User: How does a nanobody grip a site where greasy and aromatic side chains sit among charged and polar ones? The target is a polymerase beta nucleotidyltransferase domain-containing protein from Nitrospirota, and both chains are numbered sequentially, without antibody numbering.

Target: MITIKDDVIAKLKSFLLGYDNAIFAFLFGSYAEGSVTRDSDLDIAIFFNSRPDIYMRNELRGELEKMLGKTADLVALNDASPVIRMQVLRKGILLVNKYPMVYNEFFVNTIKEYYDLKQNRKQIEENIFKGRIYA

Starting nanobody: QVQLVEYGGGSVQAGGYLRLSCVASGSDFLFGTMGWYRQAPGKERELVASIGLLGRTNYADSVKGRFTISRDNAKNTVYLQMNSLKPEDTAVYYCAAKGFYSDSPSYWGQGTQVTVSS

Backbone model:
């Protein structure tokens, strides 16, 4: 169990260190949380230097799947919602961080956007609740 | 407000060299990609060279081996060393920058004239 997860992490780190369009990256989902099954997908989140189009994403996913022998889901953190970003930051395993200043800015912005989203949702829910009580 | 300012344009003889620089001001954050475009009279603006935050470069075929792009992230500055200049390199050269969330350059300089005489 530890050997399989450690082998996946080592392969991913090695690949991502050589991939010059990745600034930082995480393994997240079931592999990061230790709930791996034989059919579990690999959830890989990458913050790209230059945001990839669909063809580049599919090519990268294919390379990862070939290298790892497993199905992979690829999340571009550049495009991800604050909820997904926060989930990755809280529960993910940091694989590479090639530029800490960019990572730190991403981290701060994610927290700020996440709590803004959470406050807006809470306010909407409170207004709906008030309407039902006084209506 | 982010501003890009080009320096180092001018006139040179064919076979000569110029070094362009572009300073980004108005922000502490880094751009994912910085680069140089050029536009000759009557032609469309074309990519000359670009460079990512980690040093990945891309060059137009017409300038490979003659031009070198580099960046100094501490100064938020990008450079273009232009060697073995040809009259065909005559154009207005524009600095461009792209953040991490955009597909195309979001910031452009005013441009600097480069003229290469035969």
């Amino acid at each position: 169990m530890i050997t399989i997860k450690d082998d996946v992490i080592a392969k991913l780190k090695s690949f991502l260190l050589g991939y010059d369009n990745a600034i930082f990256a995480f393994l997240f989902g079931s592999y990061a949380e230790g709930s791996v099954t034989r059919d579990s997908d690999l959830d890989i989140a990458i913050f790209f230097n230059s945001r990839p189009d669909i063809y580049m994403r599919n090519e990268l996913r294919g390379e990862l799947e070939k290298m790892l022998g497993k199905t992979a889901d690829l999340v571009a953190l550049n495009d991800a919602s604050p909820v997904i970003r926060m989930q990755v930051l809280r529960k993910g395993i940091l694989l590479v961080n090639k530029y800490p200043m960019v990572y730190n800015e991403f981290f701060v912005n994610t927290i700020k956007e996440y709590y803004d989203l959470k406050q807006n949702r809470k306010q909407i829910e409170e207004n709906i609740f008030k309407g039902r009580i006084y209506a | 407000q982010v501003q890009l300012v080009e320096y180092g344009g001018g006139s040179v003889q064919a076979g000569g060299y110029l070094r362009l620089s572009c300073v980004a001001s108005g922000s502490d954050f880094l751009f994912g990609t910085m680069g140089w475009y050029r536009q000759a009279p009557g032609k469309e603006r074309e990519l000359v060279a670009s460079i990512g935050l980690l040093g990945r470069t891309n060059y137009a075929d017409s300038v490979k081996g003659r031009f070198t792009i580099s960046r100094d992230n501490a100064k938020n500055t990008v450079y273009l060393q232009m060697n073995s200049l040809k009259p065909e390199d005559t154009a207005v050269y524009y600095c461009a920058a792209k953040g991490f969330y955009s597909d195309s350059p979001s910031y452009w300089g005013q441009g600097t004239q480069v003229t290469v005489s035969s």

Advisor: It has to cover nonpolar surface while giving nearby polar groups partners to replace the water they lose. Here the target presents I23, F47, Y99 and V102 alongside D20, N49, S50, R51, N78 and E105. All the structures and outcomes we discuss come from prediction, with none measured.

User: What does G52H do in the binder's CDR2?

Advisor: G52 only grazes target N49. With histidine there, the design is predicted to bind far worse than the start, and no reliable pose emerges. There may be too little room for a ring at this position.

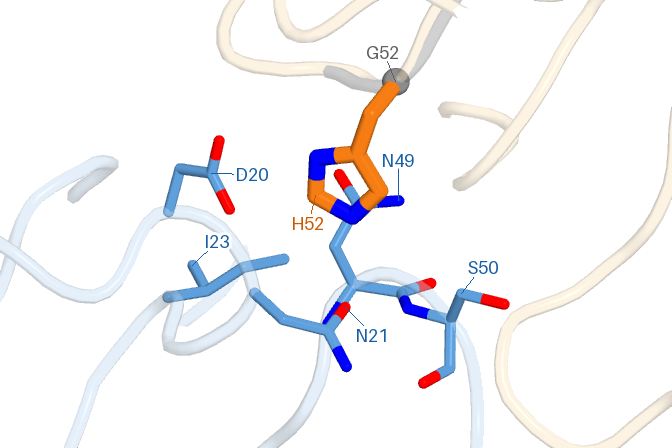
G52H laid onto the earlier pose near target D20, I23 and N49, with the old side chain gray, the new one orange and target residues blue. Each close-up shows one of several predicted models, with close polar atoms joined by dashes; some don't hold up in repeat predictions, and the text doesn't count them.

User: And R56L, in the same loop?

Advisor: R56 rests against target D20 and forms a salt bridge with it. The mutation is predicted to be harmless but no improvement, so the starting design stays. Leucine still lies against D20, which suggests that the charge pairing adds little, as is common where water competes for it.

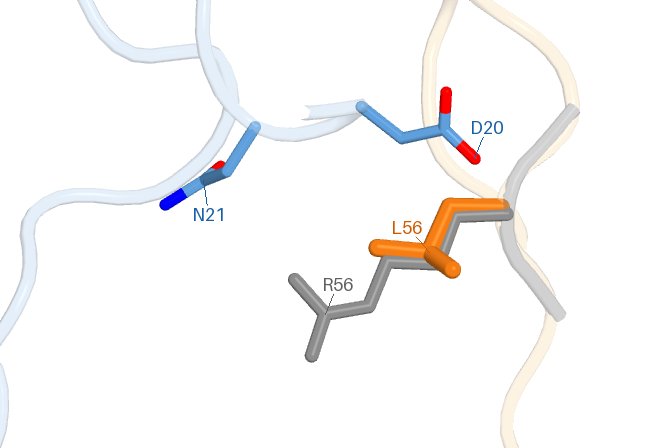
R56L beside target D20 and N21.

User: What about F29S in CDR1?

Advisor: F29 has only a marginal contact with target E105. Serine is predicted to be helpful, making this the best design so far. Its hydroxyl hydrogen bonds to E105, probably suiting the carboxylate better than a nonpolar ring does.

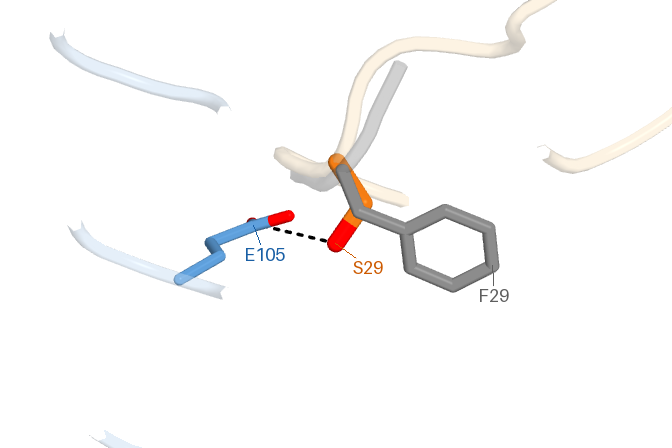
F29S beside target E105.

User: How does Y101L in CDR3 fare?

Advisor: Y101 lies against target F47 and N78, and makes a backbone hydrogen bond with R51. The calculation strongly disfavors leucine, so tyrosine stays. Only the N78 contact survives. A broad aromatic ring likely reaches F47 and positions the loop in a way the shorter, branched side chain cannot.

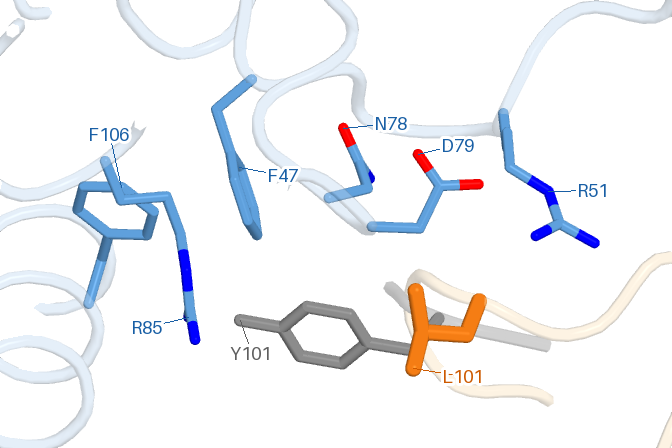
Y101L among target F47, R51 and N78.

User: What happens with T33D, G52S and L54P together?

Advisor: Binder T33 brushes target N49 and S50, G52 brushes N49, and L54 leans on the target's I23 and K98. The combination is predicted to bind better and becomes the best design so far.

D33 hydrogen bonds to N49, S52 still hardly meets it, and P54 settles against D20 and N49. Meanwhile, binder L30 leaves target Y99 and M101, and binder G32 loses its backbone hydrogen bond to N49. Proline may steady CDR2, and serine seems small enough to fit where histidine does not, but no single mutation can take the credit.

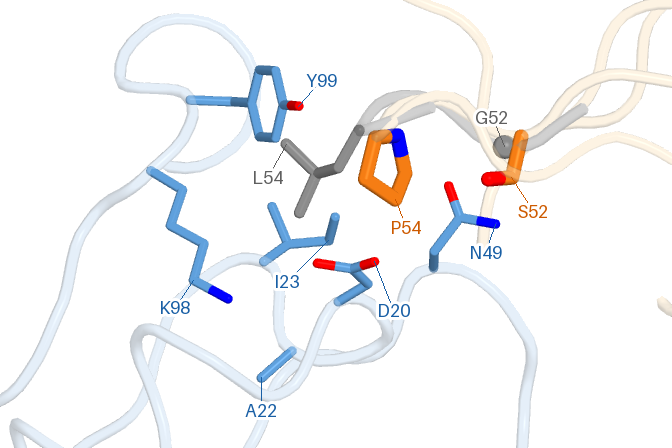
L54P and G52S near target D20, I23, N49 and K98.

User: What comes of G32A with K98R?

Advisor: At this stage, binder G32 and K98 each make only faint contact with target N49. The pair is computed to be favorable, and both carry forward into the best design so far.

A32 nestles against N49 and makes a backbone hydrogen bond with it. R98 hydrogen bonds to the N49 backbone and to S50, plausibly because its guanidinium group can serve several acceptors at once. Binder F100 also gains contact with target I23, while binder D33 and L53 lose their hydrogen bonds to N49. The two mutations' contributions cannot be separated.

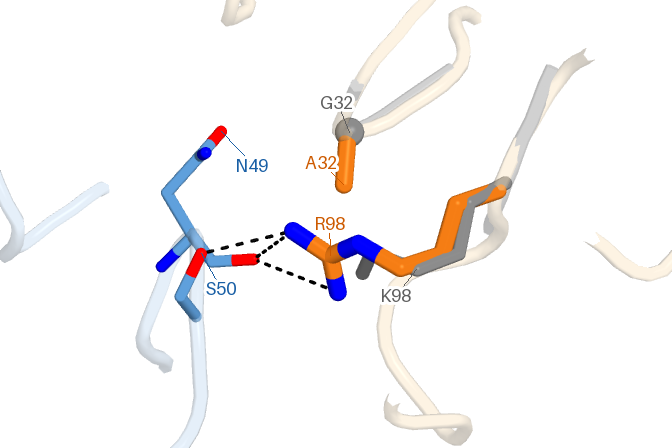
K98R and G32A beside target N49 and S50.

User: How about S29I with R98S?

Advisor: Binder S29 sits against target E105 and hydrogen bonds to it, while R98 bonds to the N49 backbone and S50. This design is predicted to bind worse, and neither mutation is kept.

I29 scarcely reaches E105, S98 has no lasting target contact, and binder F100 loses target I23. Binder D33 and L53 regain their bonds to N49, apparently without compensating. Both mutations remove hydrogen bonds, so either could be responsible.

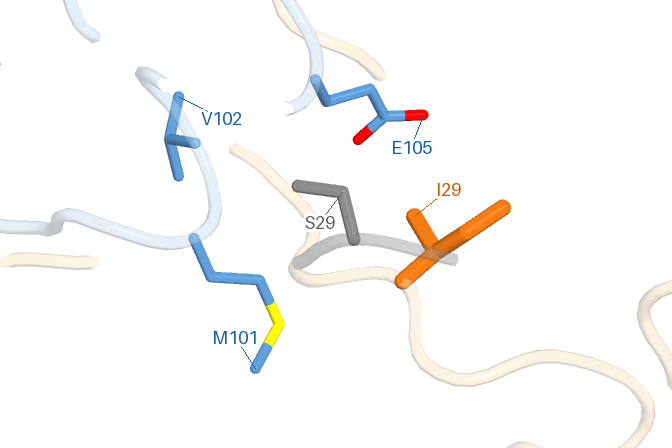
S29I near target M101, V102 and E105.

User: And R98F alone?

Advisor: It replaces that same arginine, the partner of target N49 and S50. The mutation is predicted to be very harmful, so R98 remains. No dependable pose is found. Phenylalanine cannot donate those hydrogen bonds, and its rigid ring may fit poorly against this polar loop.

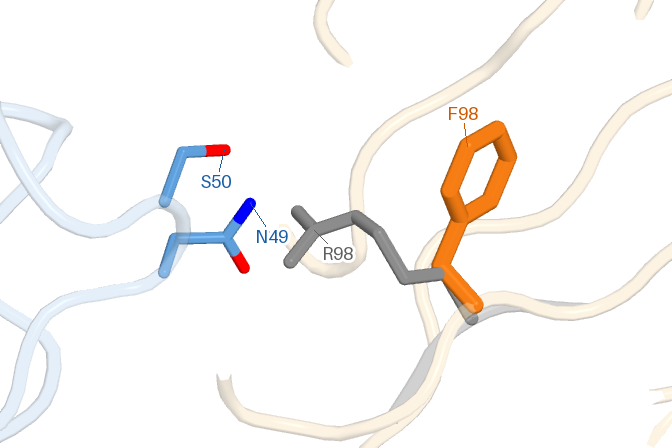
R98F laid onto the earlier pose beside target N49 and S50.

User: What does L53F do in CDR2?

Advisor: L53 rests on target Y99 and makes a backbone hydrogen bond with it. Phenylalanine is computed to be highly unfavorable, and leucine is retained.

The ring touches Y99, M101 and V102, but the pose shifts. Binder L30 picks up target E105 and binder P54 picks up Y99, while S29 loses E105 and A32 loses its backbone bond to N49. The extra bulk seems to push the nanobody out of register, so touching more residues need not mean a better fit.

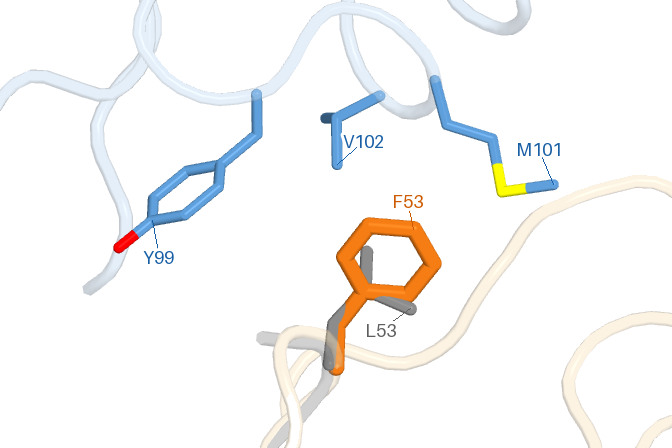
L53F near target Y99, M101 and V102, with the old binder laid onto the new pose.

User: What about S29L with S52Q?

Advisor: Binder S29 hydrogen bonds to target E105, and S52 just skims N49. Together the mutations are predicted to bind much worse, and both are dropped. There is no trustworthy pose to inspect. Leucine cannot replace the hydroxyl's bond, and glutamine may crowd position 52 as histidine seems to, but the blame cannot be divided.

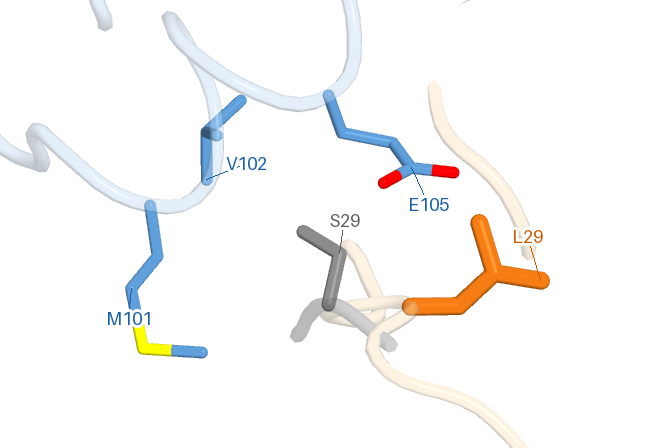
S29L near target M101, V102 and E105.

User: How does D28E with R98F turn out?

Advisor: Binder D28 is only lightly in touch with target M101, while R98 bonds to N49 and S50. This pair is heavily disfavored by the calculation, leaving the best design so far unchanged. Again no reliable pose appears. R98F does that by itself, so we learn little about D28E.

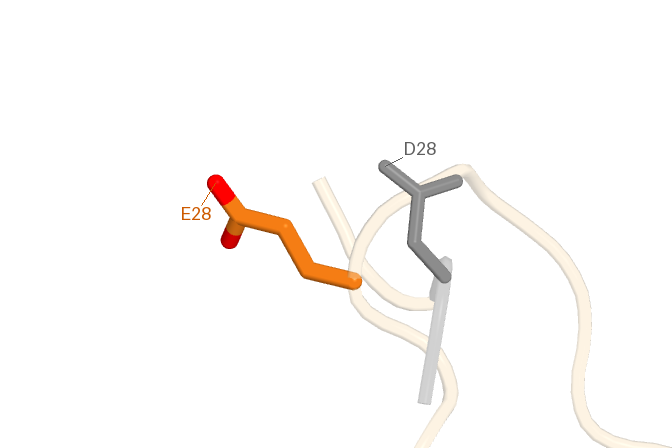
D28E laid onto the earlier pose, with no target residue close enough to be drawn.

User: And F100L in CDR3?

Advisor: F100 fits among target I23, F47, N49 and V102, with a backbone hydrogen bond to N78. Leucine is predicted to be very harmful and is not adopted. It keeps F47, V102 and the backbone bond but loses I23 and N49, and binder S29 sits less snugly on E105. The full ring is probably needed to fill this space.

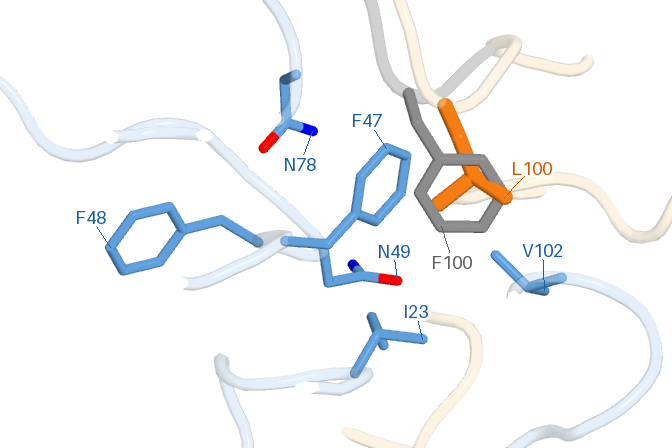
F100L among target I23, F47, N49, N78 and V102.

User: What does S29T change?

Advisor: S29 touches target E105 and hydrogen bonds to it. Threonine is computed to be neutral, so serine stays. T29 preserves both interactions and adds a hydrogen bond to the backbone of target M101. The shared hydroxyl likely explains the tolerance, though the contacts do not explain why the added bond brings no gain.

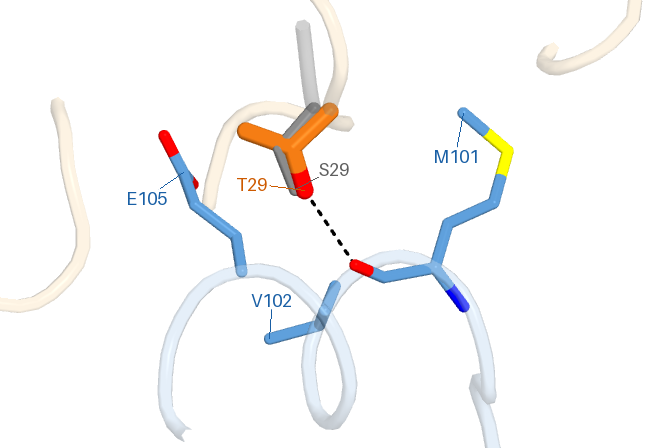
S29T near target M101, V102 and E105.

User: And S29R?

Advisor: This replaces the same hydroxyl contact with target E105. The design is predicted to bind about as well as the best design so far, which keeps its place. R29 forms a salt bridge with E105. Since serine, threonine and arginine perform alike, a polar partner for the glutamate seems to matter more than size or charge.

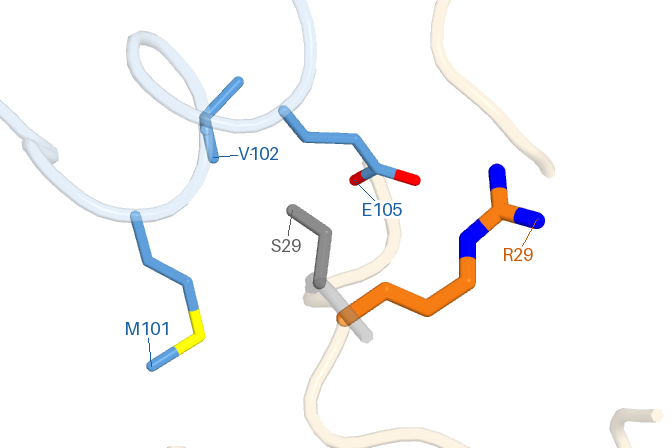
S29R near target M101, V102 and E105.

User: What happens with A32S and D103S?

Advisor: Binder A32 lies against target N49 and bonds to it through the backbone, while D103 forms a salt bridge with target R51. The pair is computed to be unfavorable and is not kept.

S32 still touches N49 but lacks the backbone bond, and S103 hardly reaches R51. Binder D33 and L53 regain bonds to N49, but L53 loses its bond to Y99, and S29 fits less closely against E105. Losing the salt bridge is a plausible cause, although A32S could also contribute.

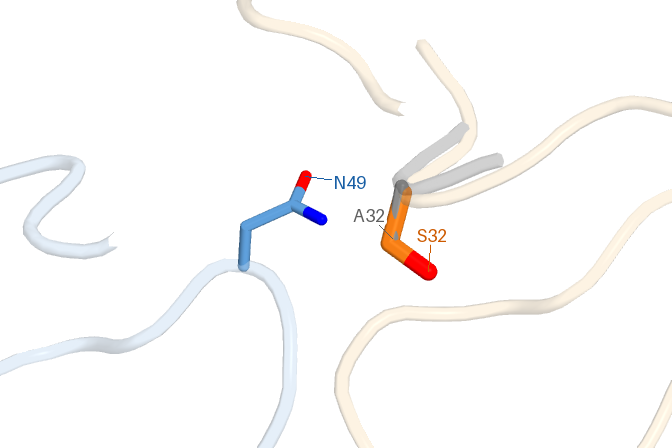
A32S beside target N49.

User: Which design is best overall?

Advisor: The one combining F29S, G32A, T33D, G52S, L54P and K98R. It is predicted to bind far better than the start, with a confidently modelled interface.

Its sequence: QVQLVEYGGGSVQAGGYLRLSCVASGSDSLFADMGWYRQAPGKERELVASISLPGRTNYADSVKGRFTISRDNAKNTVYLQMNSLKPEDTAVYYCAARGFYSDSPSYWGQGTQVTVSS

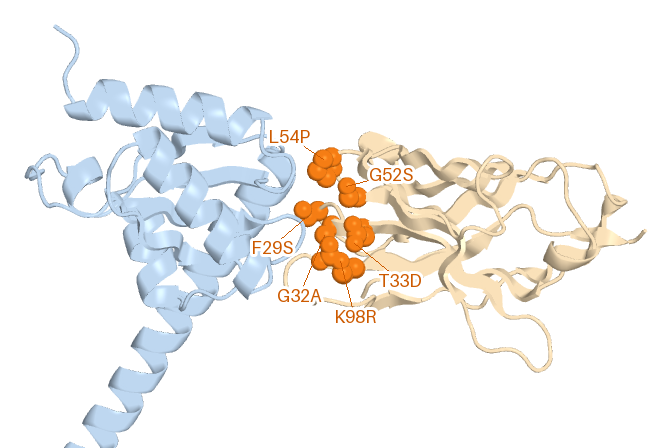
The whole final complex, with the target pale blue, the binder pale orange and side chains that differ from the start as orange spheres.

User: So what does this target want from a binder?

Advisor: The predictions favor aromatic rings at binder positions 100 and 101, with phenylalanine among target I23, F47, N49 and V102, and tyrosine against F47 and N78. Around them, they favor serine, threonine or arginine at 29 for target E105, arginine at 98 for N49 and S50, and leucine at 53 against Y99. A32 and P54 beside target N49, and D103 opposite R51, also belong to the favored interface, though each is tested only alongside other mutations. The salt bridge from binder R56 appears dispensable.

The predictions argue against leucine at 100 or 101, phenylalanine at 53 or 98, anything bulky at 52, and probably a nonpolar side chain at 29 facing the target's glutamate.